# Recognition of a PRC-barrel protein by a β-stranded minibinder

The surface covered by the binder is built mostly from β-strands and their connecting loops, with exposed backbone, aliphatic patches, an aromatic cluster and scattered charges. It belongs to a PRC-barrel domain containing protein from Pseudomonas sp.

Target sequence: MAQMQEAARQLVEAKISGLNVASRDGDKLGHVNSLLVDKNSGQTVYAVLSLSGFLGLNKSYYPVPFHVLAYGVAEDDYVLTLDRRLLEGGPSWSNNPPDFDQSYADRVTSYYSSAPQV

Starting minibinder, 64 residues: MPRTLTVELRLVGYDDDDDDDPDYVSETVSITLPLPSGREIRFRARLVYNRRKASTQTLTLELP

Predicted structure:
């Protein structure tokens, strides 16, 4: 039996404005372009970050597992808990959005599960 | 922070089925959106989706 023993995950993309993302130091990095919600559980499992190009990143959109964001209660923004340079090696796009099927979602999860957390 | 939030919902990663009848299939989903404050917006939405075209629903949500 292949490793695809569970039903393929279907996601709901929730496009939202006004959800900002900052670094731990308080620098504004960008905003959430959309949240990806697991249709079956109703839980948000990924976020697609829209980040500024002048920050040295080559692409416009960076999907991450939602758990890499912390809550910034005082500033009402998400806080990216990763070094931004880790995003450069991960899945990203500018003009060719992926289907965000199970294969793509697994790539995102695998990349950030194996990336150094310093 | 605005008192309302506009959310545009669509299914992604949907399989391309050949069935002619489900052009306007709908289903109700439960959704939890965690806000940067750590609060959650929980709601149910009826999604209408169409294999030939992306189906999008727009909702306006009250923030707590």
């Amino acid at each position: 039996m292949a490793q695809m023993q569970e039903a393929a995950r279907q996601l709901v993309e929730a496009k939202i404005s006004g959800l900002n993302v900052a670094s731990r130091d308080g620098d504004k990095l960008g905003h959430v372009n959309s949240l990806l919600v697991d249709k079956n559980s109703g839980q948000t499992v990924y976020a697609v970050l829209s980040l500024s190009g002048f920050l040295g990143l080559n692409k416009s959109y960076y999907p991450v597992p939602f758990h890499v964001l912390a809550y910034g209660v005082a500033e009402d923004d998400y806080v990216l808990t990763l070094d931004r340079r880790l995003l450069e090696g991960g899945p990203s796009w500018s003009n060719n959005p992926p289907d965000f099927d199970q294969s793509y979602a697994d790539r995102v999860t695998s990349y950030y599960s194996s990336a150094p957390q310093v | 922070m605005p008192r309302t939030l506009t959310v545009e919902l669509r299914l992604v990663g949907y399989d391309d089925d050949d069935d002619d009848d489900p052009d306007y299939v709908s289903e109700t989903v439960s959704i939890t959106l965690p806000l940067p404050s750590g609060r959650e917006i929980r709601f149910r939405a009826r999604l209408v989706y169409n294999r030939r075209k992306a189906s999008t629903q727009t909702l306006t949500l009250e923030l707590p």

The binder's first strand pairs with the backbone of target E13 and K15 and covers target V12, A14 and I16. Its second strand passes target V37, K39 and G42 on the way to the target's aromatic F66, Y71 and Y78. The third strand reaches target V12.

Structures and outcomes alike are computed, with each effect judged from a predicted interface and nothing measured in the laboratory. Each design is compared with its parent, the best design up to that point.

## 1. G13Y, E27D, T32L and S37M

Together, G13Y, E27D, T32L and S37M are predicted to be deleterious. Tyrosine at loop position 13 loses the backbone hydrogen bond to target D99, perhaps because it lacks glycine's flexibility. Binder L32 keeps the bond to target G42 but loses the one to target T44, while D27 preserves the salt bridge with target K39. Binder M37 meets target E75 and takes over P36's bond to target G72, apparently too little compensation.

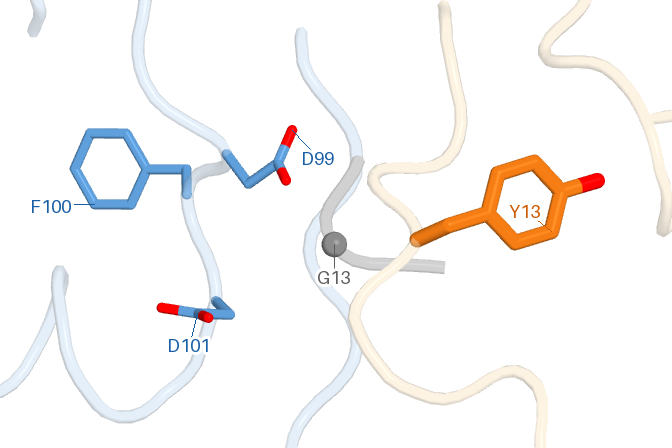
G13Y near target D99, F100 and D101, with the old side chain gray, the new one orange and target residues blue. Each close-up shows one of several predicted models, with close polar atoms joined by dashes; the text follows the consensus of the predictions, so the two can differ.

## 2. L33H, P34L, L35P and S37N

The design carrying L33H, P34L, L35P and S37N scores far below the parent. It cannot be placed reliably on the target, so its contacts are unknown. In the parent, L33 grazes a largely nonpolar patch and P34 rests against target T44, F66 and Y71. A polar histidine may suit that patch poorly, and proline at 35 could distort the second strand.

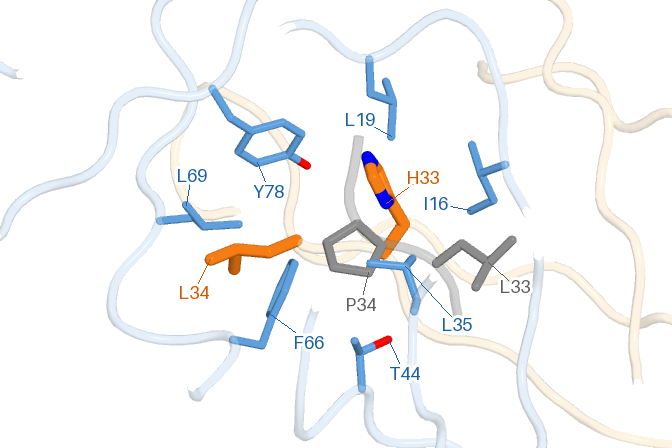
P34L and L33H among target I16, L35, T44, F66 and Y78.

## 3. L5I, L11E, E27L and P36F

Combining L5I, L11E, E27L and P36F is expected to hurt. Binder P36 nestles among target L19, D76, D77 and Y78, whereas the larger phenylalanine only skims the surface, and neighboring P34 loses contacts too. Binder I5 no longer holds target I16. The salt bridge to target K39 simply moves from position 27 to 11, which makes lost packing the likelier cause.

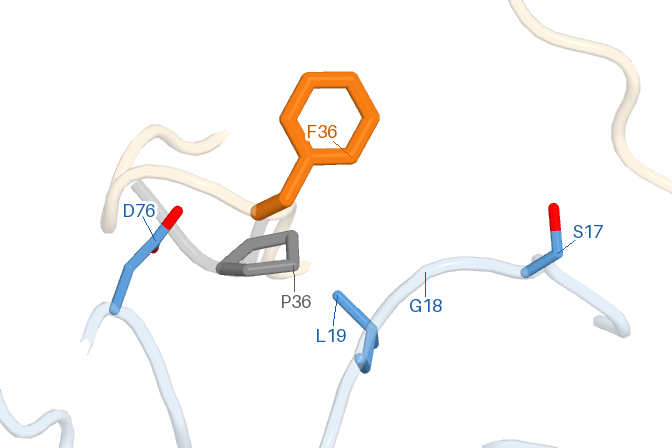
P36F near target S17, G18, L19 and D76, with the parent laid onto the new pose.

## 4. E8H and L47E

E8H with L47E is predicted to destabilize the complex. Histidine retains the hydrogen bond to target K15, which uses only backbone atoms. On the third strand, glutamate gives up leucine's contact with target V12. Placing a charge at this nonpolar site is the more plausible liability.

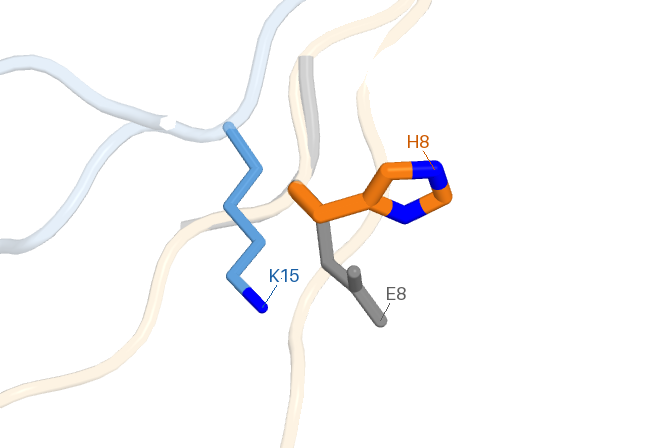
E8H beside target K15.

## 5. L11M and N50S

The pair L11M and N50S is predicted to be beneficial. At the end of the first strand, methionine keeps leucine's contact with target K39 and also reaches target Q10. Its longer, flexible chain may fit better along the aliphatic parts of these polar residues. Loop position 50 makes no lasting contact in either form, although an indirect contribution is possible. Both mutations are carried forward.

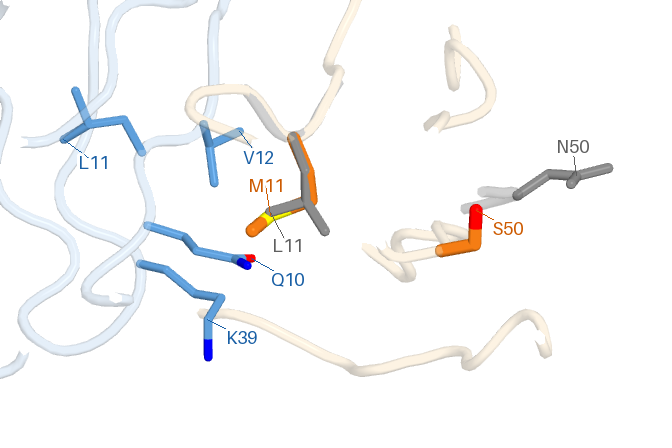
L11M and N50S, with target Q10, L11, V12 and K39.

## 6. M11I and S30T

With M11I and S30T, the binder scores below its new parent. Isoleucine still contacts target Q10 and K39, and position 30 still only brushes target G42, so the contacts do not explain the decline.

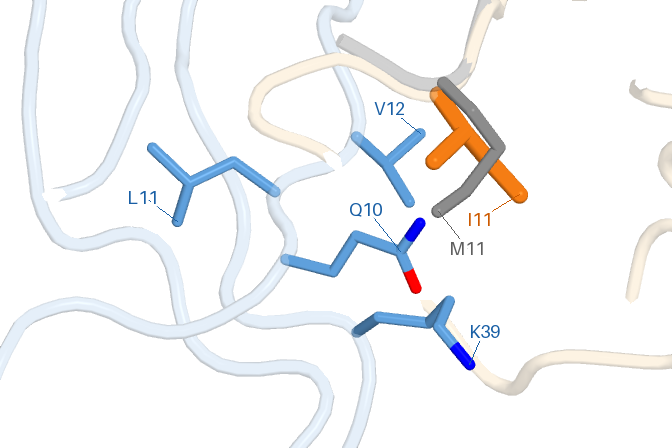
M11I beside target Q10, L11, V12 and K39.

## 7. L35F and G38P

L35F and G38P are predicted to be strongly deleterious, and no trustworthy arrangement of the complex emerges. Both original residues lie at the fringe of the interface, near target Y71. With so little direct contact to lose, the cause may be conformational: proline restricts the backbone where the third strand begins, and phenylalanine may crowd its surroundings.

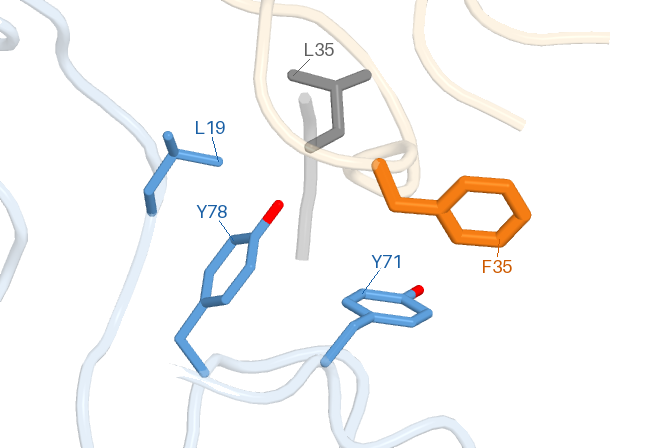
L35F with target L19, Y71 and Y78.

## 8. L9E and P34T

A large destabilization is predicted for L9E with P34T. Binder L9 covers target V12 and A14, a nonpolar patch that glutamate abandons, plausibly because burying a carboxylate is costly. The binder shifts: L5 and V7 lose their contacts, and binder residues 57 to 59 engage that target strand instead. Threonine at 34 keeps target Y71 and Y78 but loses target T44 and F66.

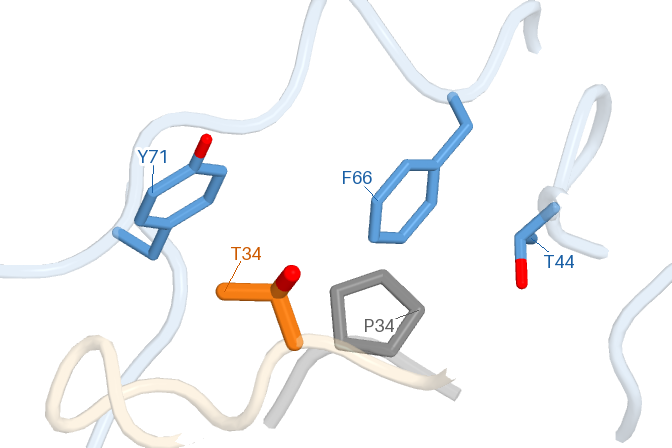
P34T near target T44, F66 and Y71.

## 9. E8G, L33F, P34D and Y49M

The combination of E8G, L33F, P34D and Y49M scores below the parent. Binder F33 keeps target A14 and L35 but loses target I16, while both D34 and the unchanged T32 let go of target T44. Position 49 loses only faint contacts. Glycine preserves the backbone bond to target K15, though it generally favors strands poorly. Several small costs may add up here.

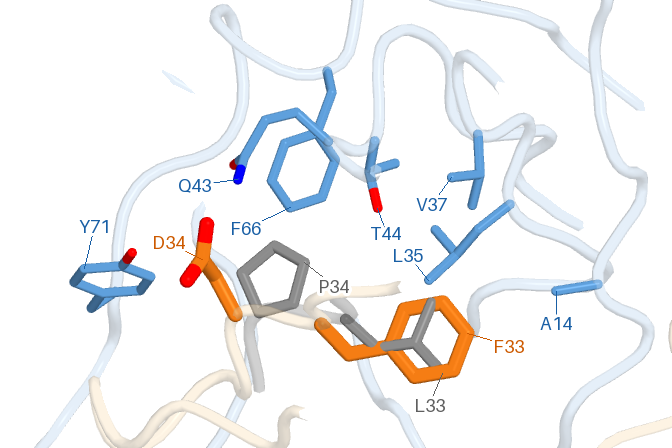
P34D and L33F among target A14, L35, T44, F66 and Y71.

## 10. M11Y and I31Y

Introducing M11Y and I31Y is expected to hurt badly. Binder Y11 retains target K39 but loses target Q10. Binder Y31 spreads beyond target V37 to target V12 and G42, while binder L33 parts from target L35. The rings may be too bulky for the strands to settle closely, although these modest contact changes do not fully explain so large a drop.

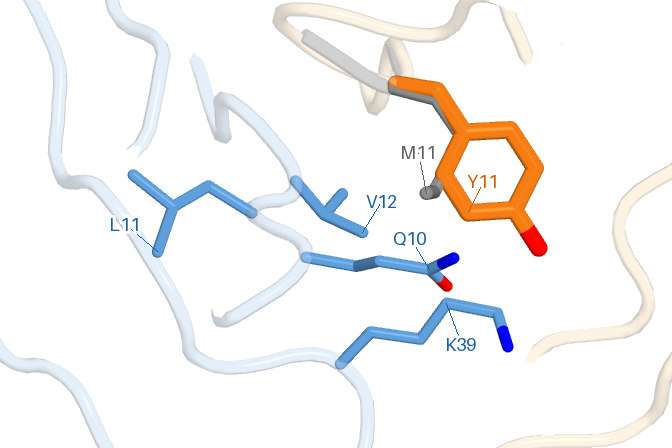
M11Y beside target Q10, L11, V12 and K39.

## 11. M1G, D18E, D23E and S30D

As a group, M1G, D18E, D23E and S30D are expected to help. The contacts offer no explanation: the three loop positions have no persistent partner on the target, and aspartate at 30, like serine, merely grazes target G42. An effect on the binder's fold or charge is conceivable. This design becomes the parent.

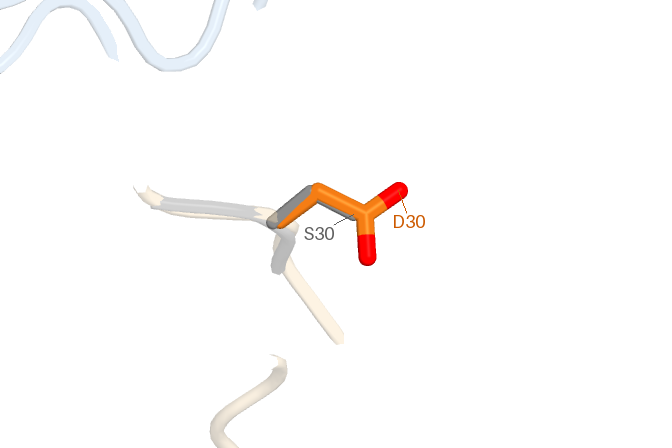
S30D, with no target residue close enough to be drawn.

## 12. L9M, R10A, L47P and Y49W

L9M, R10A, L47P and Y49W are predicted to destabilize the complex severely. Alanine keeps the backbone bond to target E13 but cannot replace arginine's salt bridge to it. Binder M9 and P47 retain their nonpolar partners, while W49 has no stable contact and E27 loses its packing against target K39. The missing ion pair may be compounded by proline weakening the third strand.

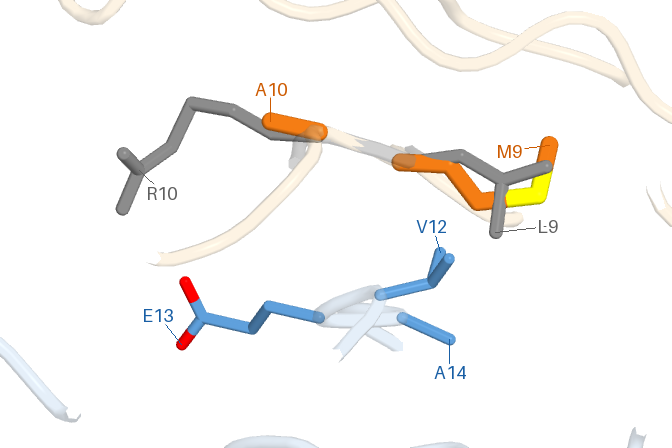
L9M and R10A opposite target V12, E13 and A14.

## 13. R10F, M11P, L33Q and P36V

The design with R10F, M11P, L33Q and P36V scores far below the parent. Its position on the target is too uncertain to assign contacts. Chemically, it removes the charge paired with target E13, puts proline in the first strand, sets an amide by a nonpolar patch and replaces the ring seated against target L19 and Y78. Any of these could contribute.

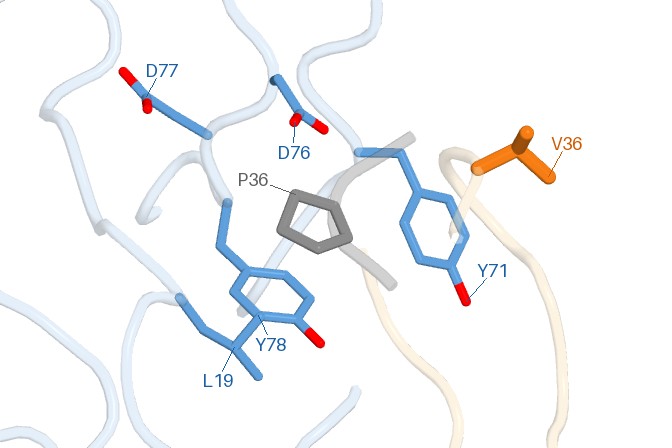
P36V near target L19, Y71, D76, D77 and Y78, with the variant laid onto the parent's pose.

## 14. T6E and E8A

T6E with E8A is predicted to stabilize the complex. Alanine maintains the backbone bond to target K15, and the new glutamate lies loosely by target K15, I16 and S17. Farther along, binder M11 gains a backbone hydrogen bond to target R9 and packing against target R9 and L11. Moving the charge may let the first strand seat better, though neither mutation can be credited alone. Both pass into the parent.

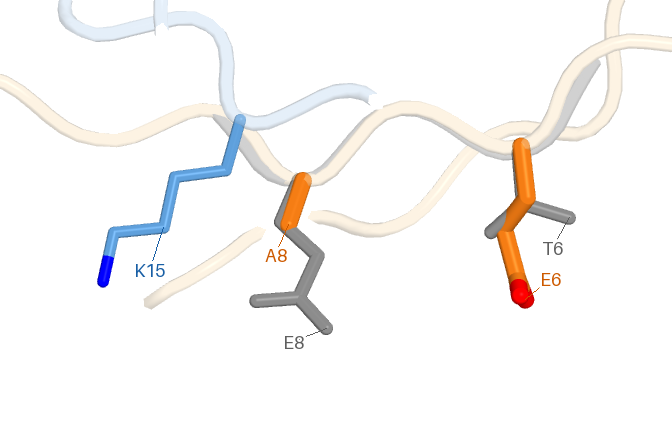
E8A and T6E near target K15.

## 15. V7R and A8W

The predicted effect of V7R with A8W is strongly deleterious. Valine's contacts with target A14 and I16 disappear, as does the backbone bond from position 8 to target K15. The binder shifts, with L9 losing its packing and R10 its backbone bond. A long, charged arginine probably cannot occupy valine's nonpolar site, and tryptophan's bulk may add strain.

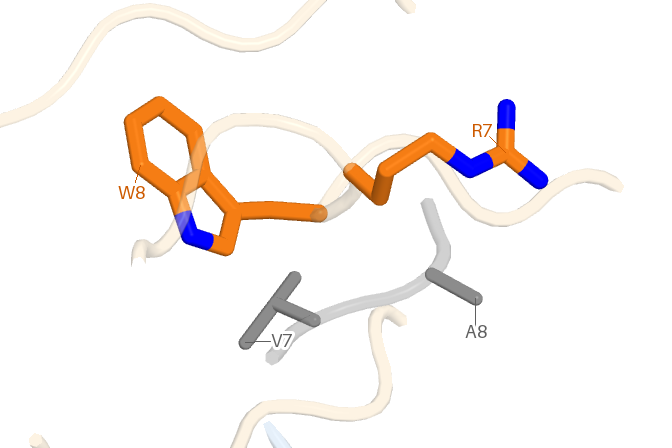
V7R and A8W, with the parent laid onto the new pose and no target residue close enough to be drawn.

## 16. L5F and G13S

L5F and G13S together are expected to hurt. Phenylalanine still meets target I16. Serine engages more closely than glycine, hydrogen bonding to the backbone of target R9 and L11, but binder M11 loses its hold on those same residues. The new contacts thus appear to displace existing ones.

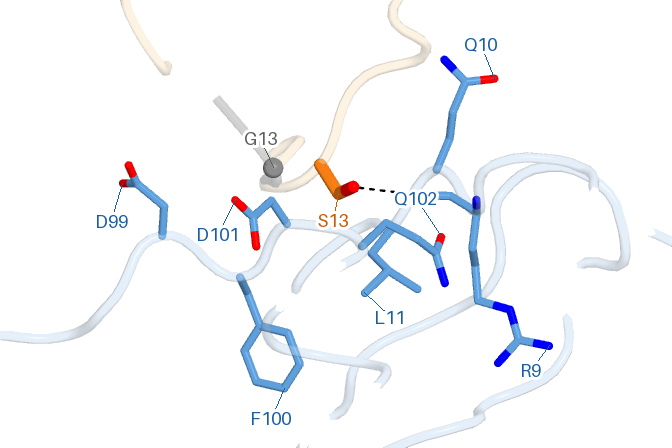
G13S among target R9, Q10, L11, D99 and F100.

## 17. D15P and P34R

D15P with P34R is predicted to be neutral, and the parent is retained. Arginine keeps the contact with target Y71 and the backbone hydrogen bond to target Y78. Its new hydrogen bond to target Q43 may offset the lost packing against target T44 and F66 and the lost bond from binder T32 to target T44. Loop position 15 remains peripheral.

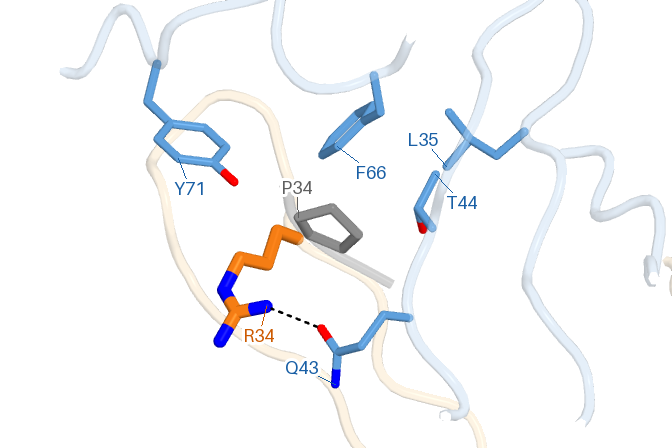
P34R among target L35, Q43, T44, F66 and Y71.

## 18. L5F, E6D, D30S and L47M

With L5F, E6D, D30S and L47M, the design scores far below the parent. No dependable binding geometry is predicted, so contacts cannot identify the cause. The mutations reshape the leucines that meet target I16 and V12, shorten the acid near target K15 and undo S30D. Their combined effect is large despite fairly conservative chemistry.

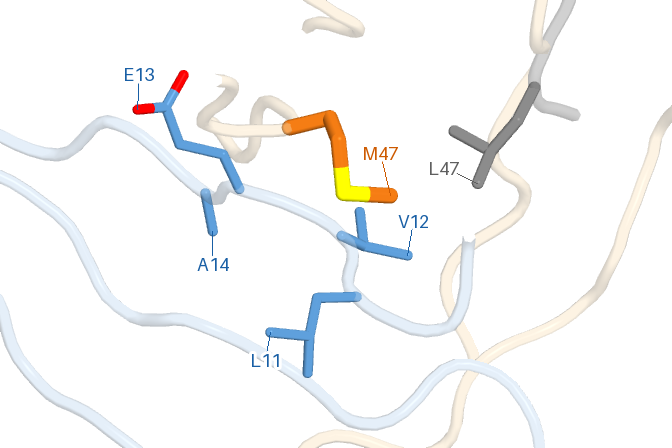
L47M near target L11, V12, E13 and A14, with the variant laid onto the parent's pose.

## 19. R10K and L35H

R10K with L35H is predicted to be deleterious. Lysine keeps the positive charge and the backbone bond to target E13, yet loses the salt bridge, suggesting that arginine's reach and forked guanidinium group matter. Binder H35 gains a backbone hydrogen bond to target Y78, and some packing appears elsewhere, but binder M11 separates from target R9 and L11.

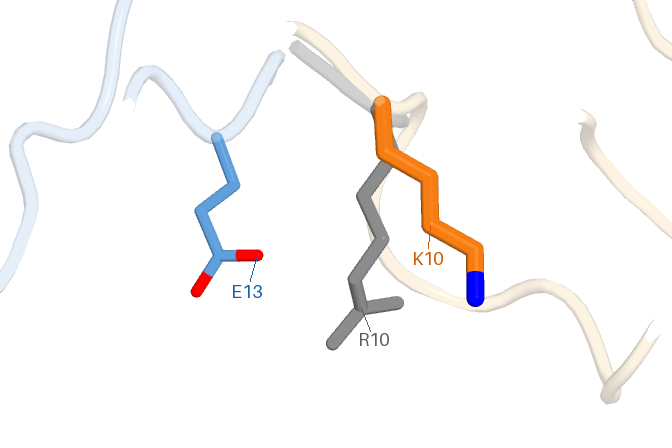
R10K beside target E13.

## What the target wants from a binder

The best design overall is design 14, which scores far above the start and has a confidently predicted interface. It carries M1G, T6E, E8A, L11M, D18E, D23E, S30D and N50S.

Final sequence: GPRTLEVALRMVGYDDDEDDDPEYVSETVDITLPLPSGREIRFRARLVYSRRKASTQTLTLELP

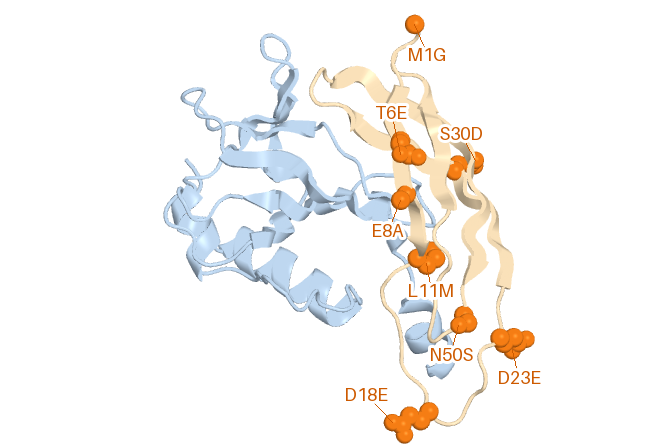
The final complex, with the target pale blue, the binder pale orange and side chains that differ from the start as orange spheres.

The predictions favor a first strand and adjoining loop paired with the backbone of target L11, E13 and K15. Aliphatic side chains at binder positions 5, 7, 9 and 47 cover target V12, A14 and I16. Arginine is preferred at 10 for the salt bridge to target E13, and flexible methionine at 11 beside target R9 and K39. Alanine suffices at 8 when accompanied by glutamate at 6.

Along the second strand and the loop beyond, the favored designs keep an acid at 27 by target K39, isoleucine at 31 on target V37, threonine at 32 bonded to target G42 and T44, and proline at 36 against target L19 and Y78. Proline at 34 fits the aromatic cluster, although arginine appears tolerable.

The predictions disfavor charges on the nonpolar patches, large aromatic rings at 11, 31 or 36, and new prolines within strands. Because every design changes several residues, these preferences remain inferences about individual positions.